Substitutions in a nanobody modelled against pyridoxamine 5'-phosphate oxidase

The target is pyridoxamine 5'-phosphate oxidase from Baekduia: METATLPNMDSEMTGITWEQVQERLRGARTYWLATTRADGRPHAMPLWGVWLDGGLWFGTGLESVKGRNLLRDPRAVVHTESGDDVVILEGTAVRAEDDAAYTAYAAKYDMEASAAAFAALPQVGALFRFTPEIAHTWLEVSFETSRATFRLA

The starting binder is a 121-residue nanobody: QVQLVESGGGLVQAGGSLRLSCAASGFTFSILAMAWYRQAPGKEREWVAAIITINDDTRYADSVKGRFTISRDNAKNTVYLQMNSLKPEDTAVYYCNVLALNHLGDFVSYWGQGTQVTVSA

Structure prediction before any mutation:
């Protein structure tokens, strides 16, 4: 379920659609994840992940800084790399397991040959699913006509 | 520097045995699984066996079950593949693979350079 709010726009152009945003998310090789430390200071890290079924699946160790941050406070921001073709997602990331996510991750990052071992990882595993709640998108070159805000469930 | 070095390959007659070793060095983070793969000329690389480091659970491809045994040395980051009852179709370059969490906590995979196994009829 999703709600899109289009900003004020020229008559020749509308903002991008949620499906076009998801195409960007599926096509991105690297994302950035922002989390909150115990003392409230922000933490940001690059991230590999796979966009699947309206969420971002990613792996991290539970003892990593981002793993510990998310276990304490699941609120996060995920964004793509470009400051010129922008996708920024606000939402939450929680532990979850999904065989299809492991398979997609292996395929995306050229680990298919490891897929059997990858899928057999013990429950110490560090798969999280990020669920977006709000998305902000725009193209820098055409900000006023391209920008969109999506309110997602 | 992360390195995986395979050894123990060679030429052997059908029915013979070989033991492959893979020494992993330069890891400062968690290794989750160690595995062996093989690639015959003109074919895709295929998985052979894996061992999960937390509990030493082992898995095998159907083509090698009962003939190959994967094991590792607890004191070292070394994985072994004992290959018995070798067949000409086992001829391939054998690669060691390590699945790990890197310093950022992300899943990553590392490959060795490979060791040749040739099984003559």
């Amino acid at each position: 379920m999703e709600t899109a709010t289009l900003p004020n726009m020229d008559s020749e152009m509308t903002g991008i659609t949620w499906e076009q945003v998801q195409e960007r998310l599926r096509g991105a090789r690297t994302y950035w994840l922002a989390t909150t430390r115990a003392d409230g200071r922000p933490h940001a890290m690059p991230l590999w992940g796979v966009w699947l079924d309206g969420g971002l699946w990613f792996g991290t160790g539970l003892e990593s800084v981002k793993g510990r941050n998310l276990l304490r406070d699941p609120r996060a921001v995920v964004h793509t790399e470009s400051g010129d073709d922008v996708v920024i997602l606000e939402g939450t990331a929680v532990r979850a397991e999904d065989d299809a996510a492991y398979t997609a991750y292996a395929a995306k990052y050229d680990m298919e040959a490891s897929a059997a071992a990858f899928a057999a990882l013990p429950q110490v595993g560090a798969l999280f699913r990020f669920t977006p709640e709000i998305a902000h998108t725009w193209l820098e070159v055409s900000f006023e006509t391209s920008r969109a805000t999506f309110r997602l469930a | 520097q992360v390195q995986l070095v395979e050894s123990g390959g060679g030429l052997v007659q059908a029915g013979g045995s070989l033991r492959l070793s893979c020494a992993a060095s330069g890891f400062t983070f968690s290794i989750l699984a160690m595995a062996w793969y093989r690639q015959a000329p003109g074919k895709e690389r295929e998985w052979v066996a894996a061992i999960i480091t937390i509990n030493d659970d082992t898995r095998y491809a159907d083509s090698v079950k009962g003939r190959f045994t994967i094991s590792r040395d607890n004191a070292k980051n070394t994985v072994y593949l004992q290959m018995n009852s070798l067949k000409p179709e086992d001829t391939a370059v054998y690669y060691c693979n390590v699945l790990a969490l890197n310093h950022l906590g992300d899943f990553v995979s590392y490959w060795g350079q490979g060791t040749q196994v040739t099984v003559s009829a």

The site on the target includes a largely nonpolar helical stretch from A115 to V124, preceded by M111 and S114, with Y102 and Y105 nearby. Alongside lie the segment from M45 to W48 and a more polar patch formed by G59, T60, G61, S64 and K66. Numbering is sequential along each chain and follows no antibody scheme.

All structures are computed, and the effect of each change is inferred from a model's assessment of the interface, not measured. Each mutant is built on the best design so far, the incumbent, and compared with it. The first incumbent is the starting nanobody, which the model cannot place reliably on the target.

Due to F107S in CDR3, the predicted interaction is undermined. Neither version docks convincingly, so no contacts can explain the loss, and the binder keeps F107.

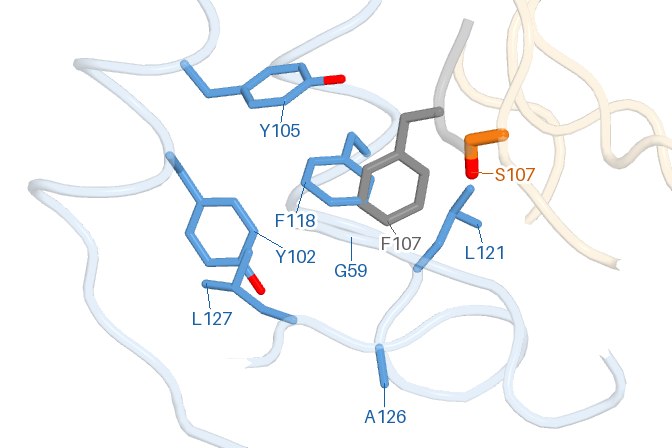
F107S, with the old side chain gray, the new one orange and target residues, including Y102, Y105 and F118, blue. In every panel, a dashed line is a polar contact in that particular model; the description keeps to bonds found in a majority of the models.

The D106N substitution in CDR3 enhances predicted affinity for the target and gives a new incumbent. A credible pose emerges, with binder N106 lying against target W48 and hydrogen bonding to its backbone. Asparagine has nearly the shape of aspartate, so the gain probably comes from removing the charge or adding a hydrogen bond donor.

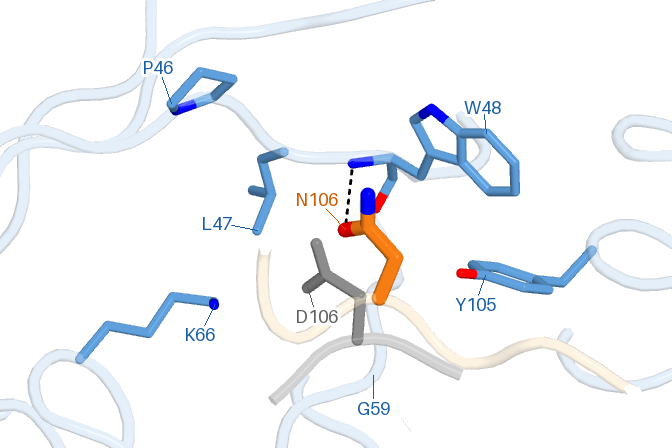
D106N beside target P46, L47 and W48.

On this prediction, L99R with S109D, both in CDR3, would make binding about the same. Binder R99 keeps the leucine's contact with target F118 and reaches V124, while D109 stays against target M111 and adds a hydrogen bond to S114. Losses elsewhere may offset these gains, as binder F107 leaves target F118 and A126. The incumbent stands.

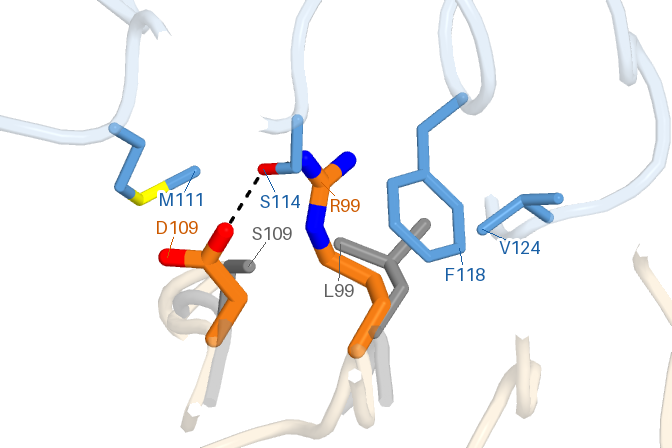
L99R and S109D with target M111, S114, F118 and V124.

Our calculations indicate that L32Q in CDR1 with L104G in CDR3 is roughly neutral toward complex formation, and neither is kept. Binder residue 32 touches target V124 either way. Residue 104 hydrogen bonds to target K66 through its own backbone, which may be why its side chain can go.

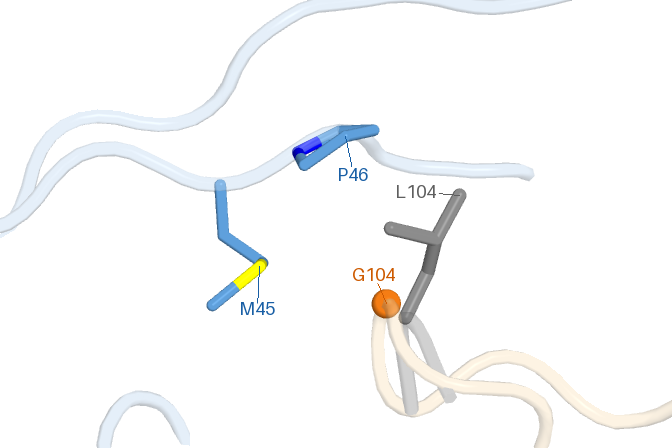
L104G near target M45 and P46.

Here A33W in CDR1 is examined with N106F. Predicted binding is diminished, and the mutant is dropped. In the incumbent, binder A33 only grazes target L121 and N106 bonds to the backbone of target W48. With both aromatics in place the model finds no reliable pose, so the damage cannot be assigned to either.

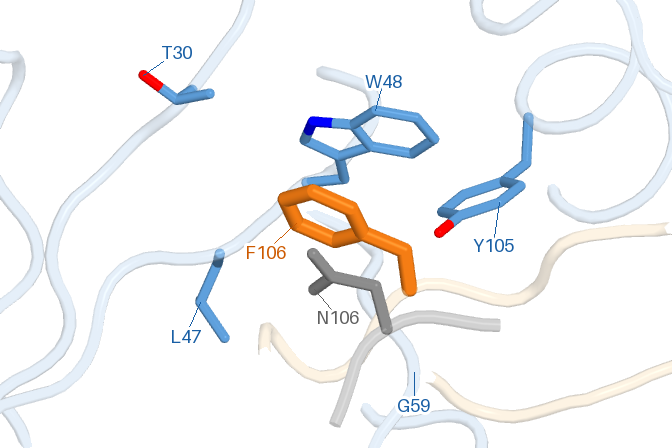
N106F among target L47, W48 and Y105.

Due to L101F and F107L in CDR3, the modelled interaction is reinforced, and both are carried forward. Binder F101 covers target T60 and G61, as the leucine did. L107 retains the packing and main-chain hydrogen bond with target Y105, and meets L121 while giving up several of the ring's contacts, including G59 and F118. The contacts do not readily explain the gain or say which substitution earns it.

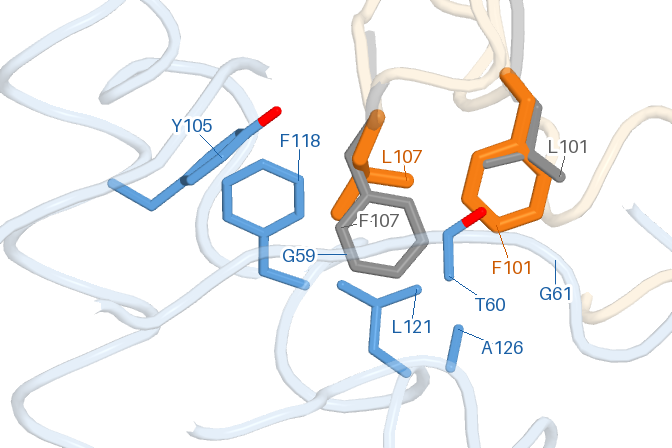
L101F and F107L with target T60, G61, Y105, F118 and L121.

The I52A and L104F substitutions together enhance computed affinity, making this mutant the incumbent. In CDR2, residue 52 trades target A120 for L121. Binder F104 merely brushes target M45 and K66, whereas the leucine rested on P46 and bonded to K66. The benefit may lie in a resettling of the nanobody, since its framework residues Y37 and W47 now meet target A117.

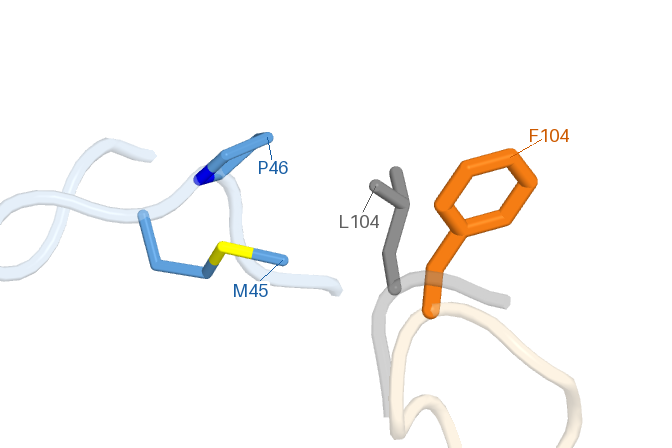
L104F beside target M45 and P46.

On this prediction, A33I with G105D would make binding stronger, and both join the incumbent. Where the alanine hardly reached target L121, binder I33 nestles against F118, L121 and V124, a good match for a branched nonpolar side chain. In CDR3, G105 only skimmed the polar patch, but D105 hydrogen bonds to target T60, S64 and the backbone of G61 and forms a salt bridge with K66. Hydroxyls and a lysine are natural partners for a carboxylate, so either substitution, or both, could be responsible.

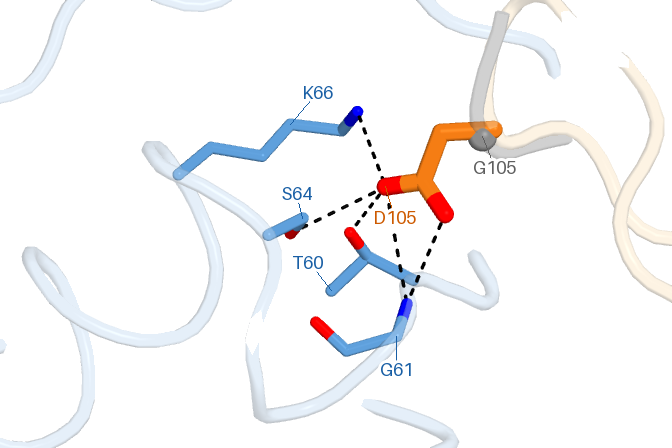
G105D with target T60, G61, S64 and K66.

Our calculations indicate that D57S in CDR2 with L99F makes little difference to complex formation. Binder S57 largely withdraws from target L121, while F99 keeps target F118 and adds S114. An aromatic ring seems tolerable at 99, but the incumbent stays.

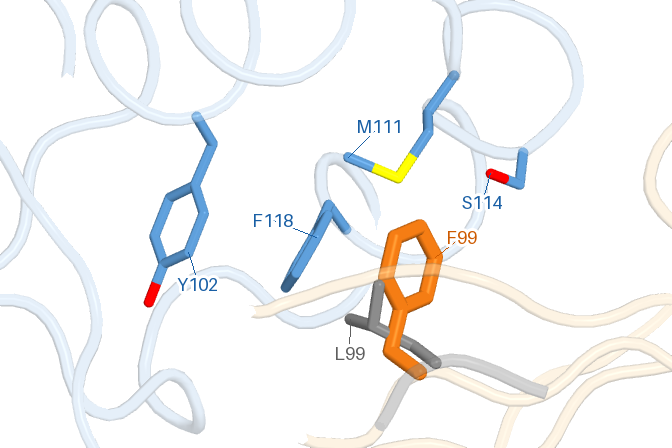
L99F among target Y102, M111, S114 and F118.

Here L107E is examined alone. Predicted binding is greatly diminished, and the leucine remains. The glutamate preserves the main-chain bond to target Y105 and gains a hydrogen bond to Y102, but it lies against G59 in place of Y105. The likely cost is burying a charge among aromatic residues, which a new hydrogen bond would not repay.

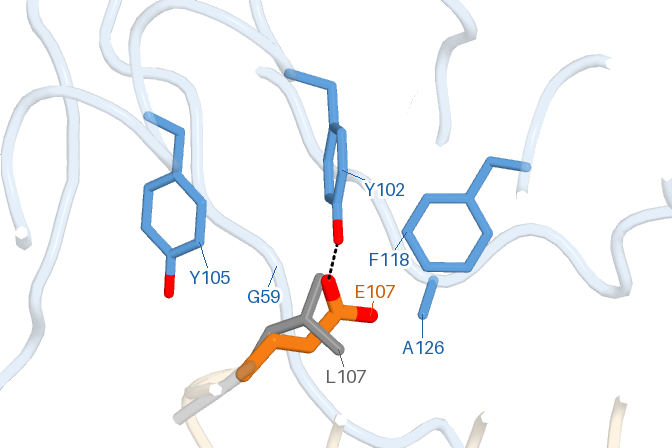
L107E with target G59, Y102, Y105 and F118.

Due to S109Q, the computed interaction is weakened, so the serine is retained. Glutamine keeps the hydrogen bond to target S114, adds one to the backbone of E112 and touches M111. However, binder Y37 loses its bond to the backbone of target A117, and binder W111 comes off target S114. The longer side chain may gain its contacts by pushing the framework away.

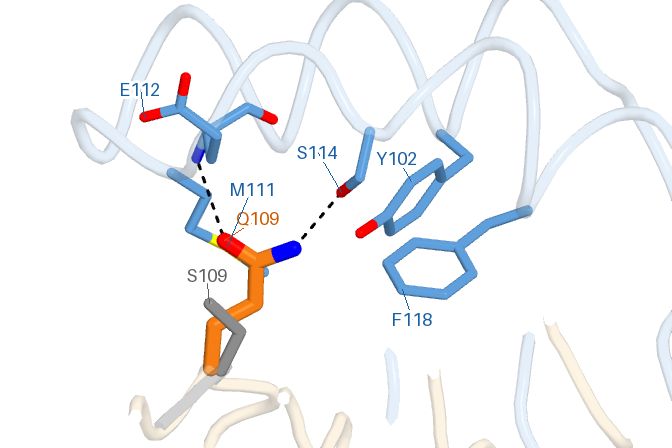
S109Q beside target M111, E112 and S114.

The R59S and L107N substitutions sharply reduce predicted affinity and are discarded. In CDR2, binder S59 stays against target A120 and L121 but lacks the arginine's hydrogen bond to the A120 backbone. Binder N107 keeps the leucine's contacts with target Y105. A polar group at 107 would fit the serine and glutamate results as a cause, although losing the arginine may also matter.

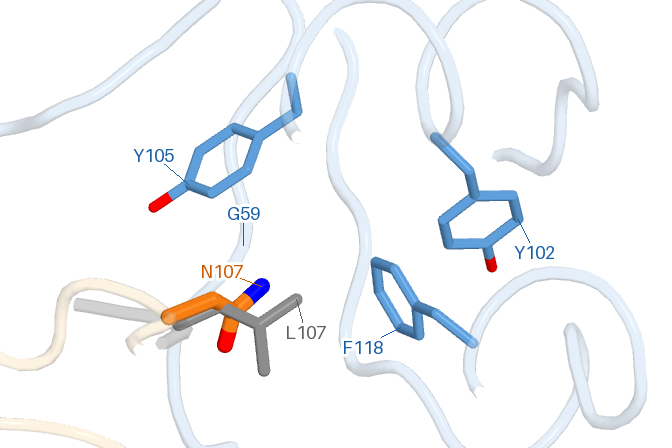
L107N among target G59, Y102, Y105 and F118.

On this prediction, F101N with F104Q would make binding weaker, and the incumbent holds. Binder F101 lies across target G59, T60 and G61, where glycines expose the backbone to a flat ring, and asparagine scarcely reaches that surface. Q104 recovers contact with target P46 and the main-chain bond to K66, so I suspect position 101, though the pair does not isolate it.

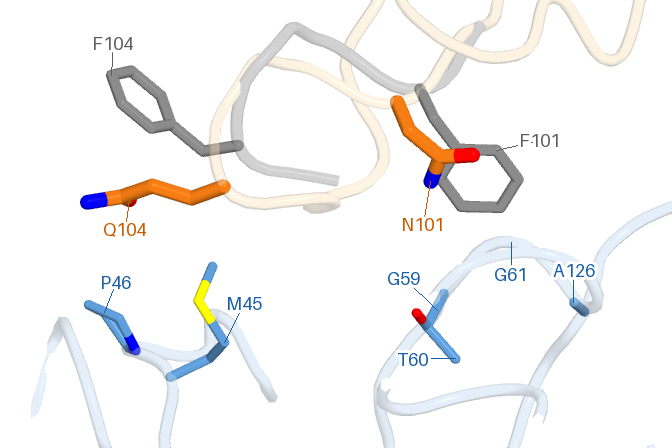
F101N and F104Q with target M45, P46, G59, T60 and G61.

Our calculations indicate that A50Y in CDR2 with N106W favors complex formation, and this mutant takes over. Where N106 engaged only target W48, the broad indole spreads over P46, L47 and W48 and hydrogen bonds to the backbone of P46. Binder residue 50 moves from target A117 and L121 to A120, while L99 gains target A117 and I33 leaves target F118 and V124. The tryptophan is an attractive explanation, but the repacking along the helix could contribute too.

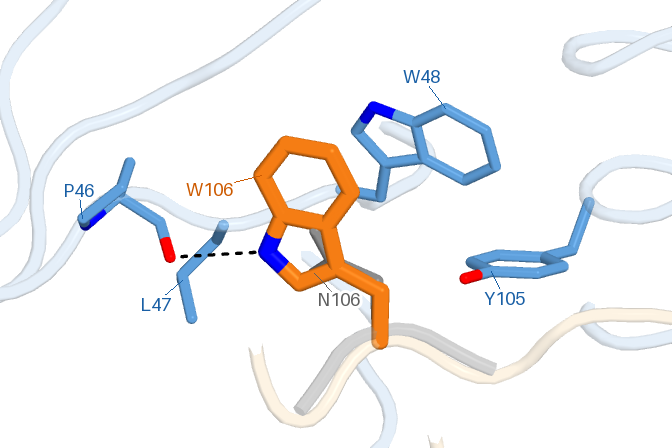
N106W beside target P46, L47, W48 and Y105.

Here L99A is examined. Modelled binding is greatly diminished, and the substitution is rejected. Binder L99 spans target A117, F118 and L121, whereas alanine reaches only F118, and binder W111 also loses target S114. Shortening the side chain probably leaves a hollow in the nonpolar interface, something the bulky arginine and phenylalanine would have avoided.

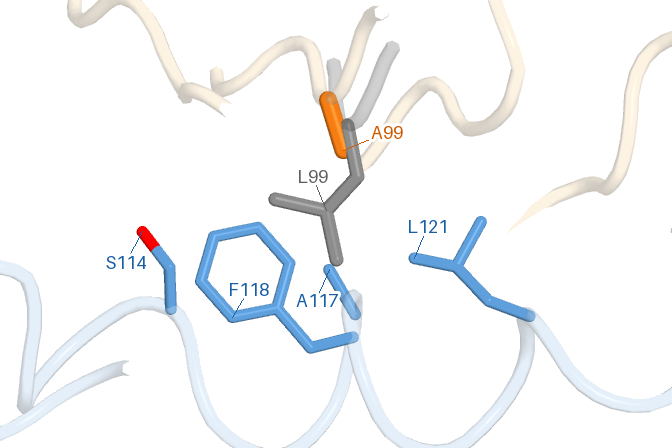
L99A with target S114, A117, F118 and L121.

The best design overall carries A33I, A50Y, I52A, L101F, L104F, G105D, D106W and F107L relative to the start. It has a confidently modelled interface and is predicted to bind far better than the starting nanobody: QVQLVESGGGLVQAGGSLRLSCAASGFTFSILIMAWYRQAPGKEREWVAYIATINDDTRYADSVKGRFTISRDNAKNTVYLQMNSLKPEDTAVYYCNVLAFNHFDWLVSYWGQGTQVTVSA

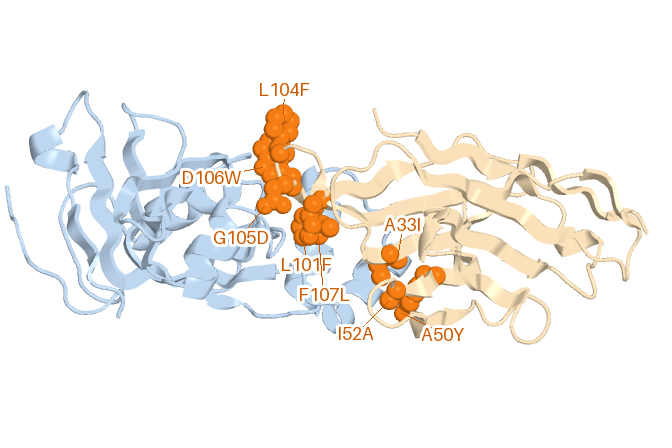
The whole final complex, with the target pale blue, the binder pale orange and the side chains that differ from the start as orange spheres.

Against this target, the predictions favor an interface carried mainly by CDR3. Binder position 99 needs bulk against target A117, F118 and L121, and position 107 needs a nonpolar side chain such as leucine among target Y102, Y105 and F118. At 106, the favored residues are uncharged and able to hydrogen bond to the backbone around target P46 to W48, as asparagine and tryptophan do. With less certainty, because they arrive in paired substitutions, the predictions also favor a ring at 101 over target G59 to G61, aspartate at 105 facing target T60, S64 and K66, and isoleucine at 33 with tyrosine at 50 along the helix. Binder position 104 appears more permissive.

The things to avoid in the binder are a polar or charged residue at 107, aspartate at 106, a side chain as short as alanine at 99, and glutamine at 109, where the added contacts appear to come at the expense of the framework's hold on the target.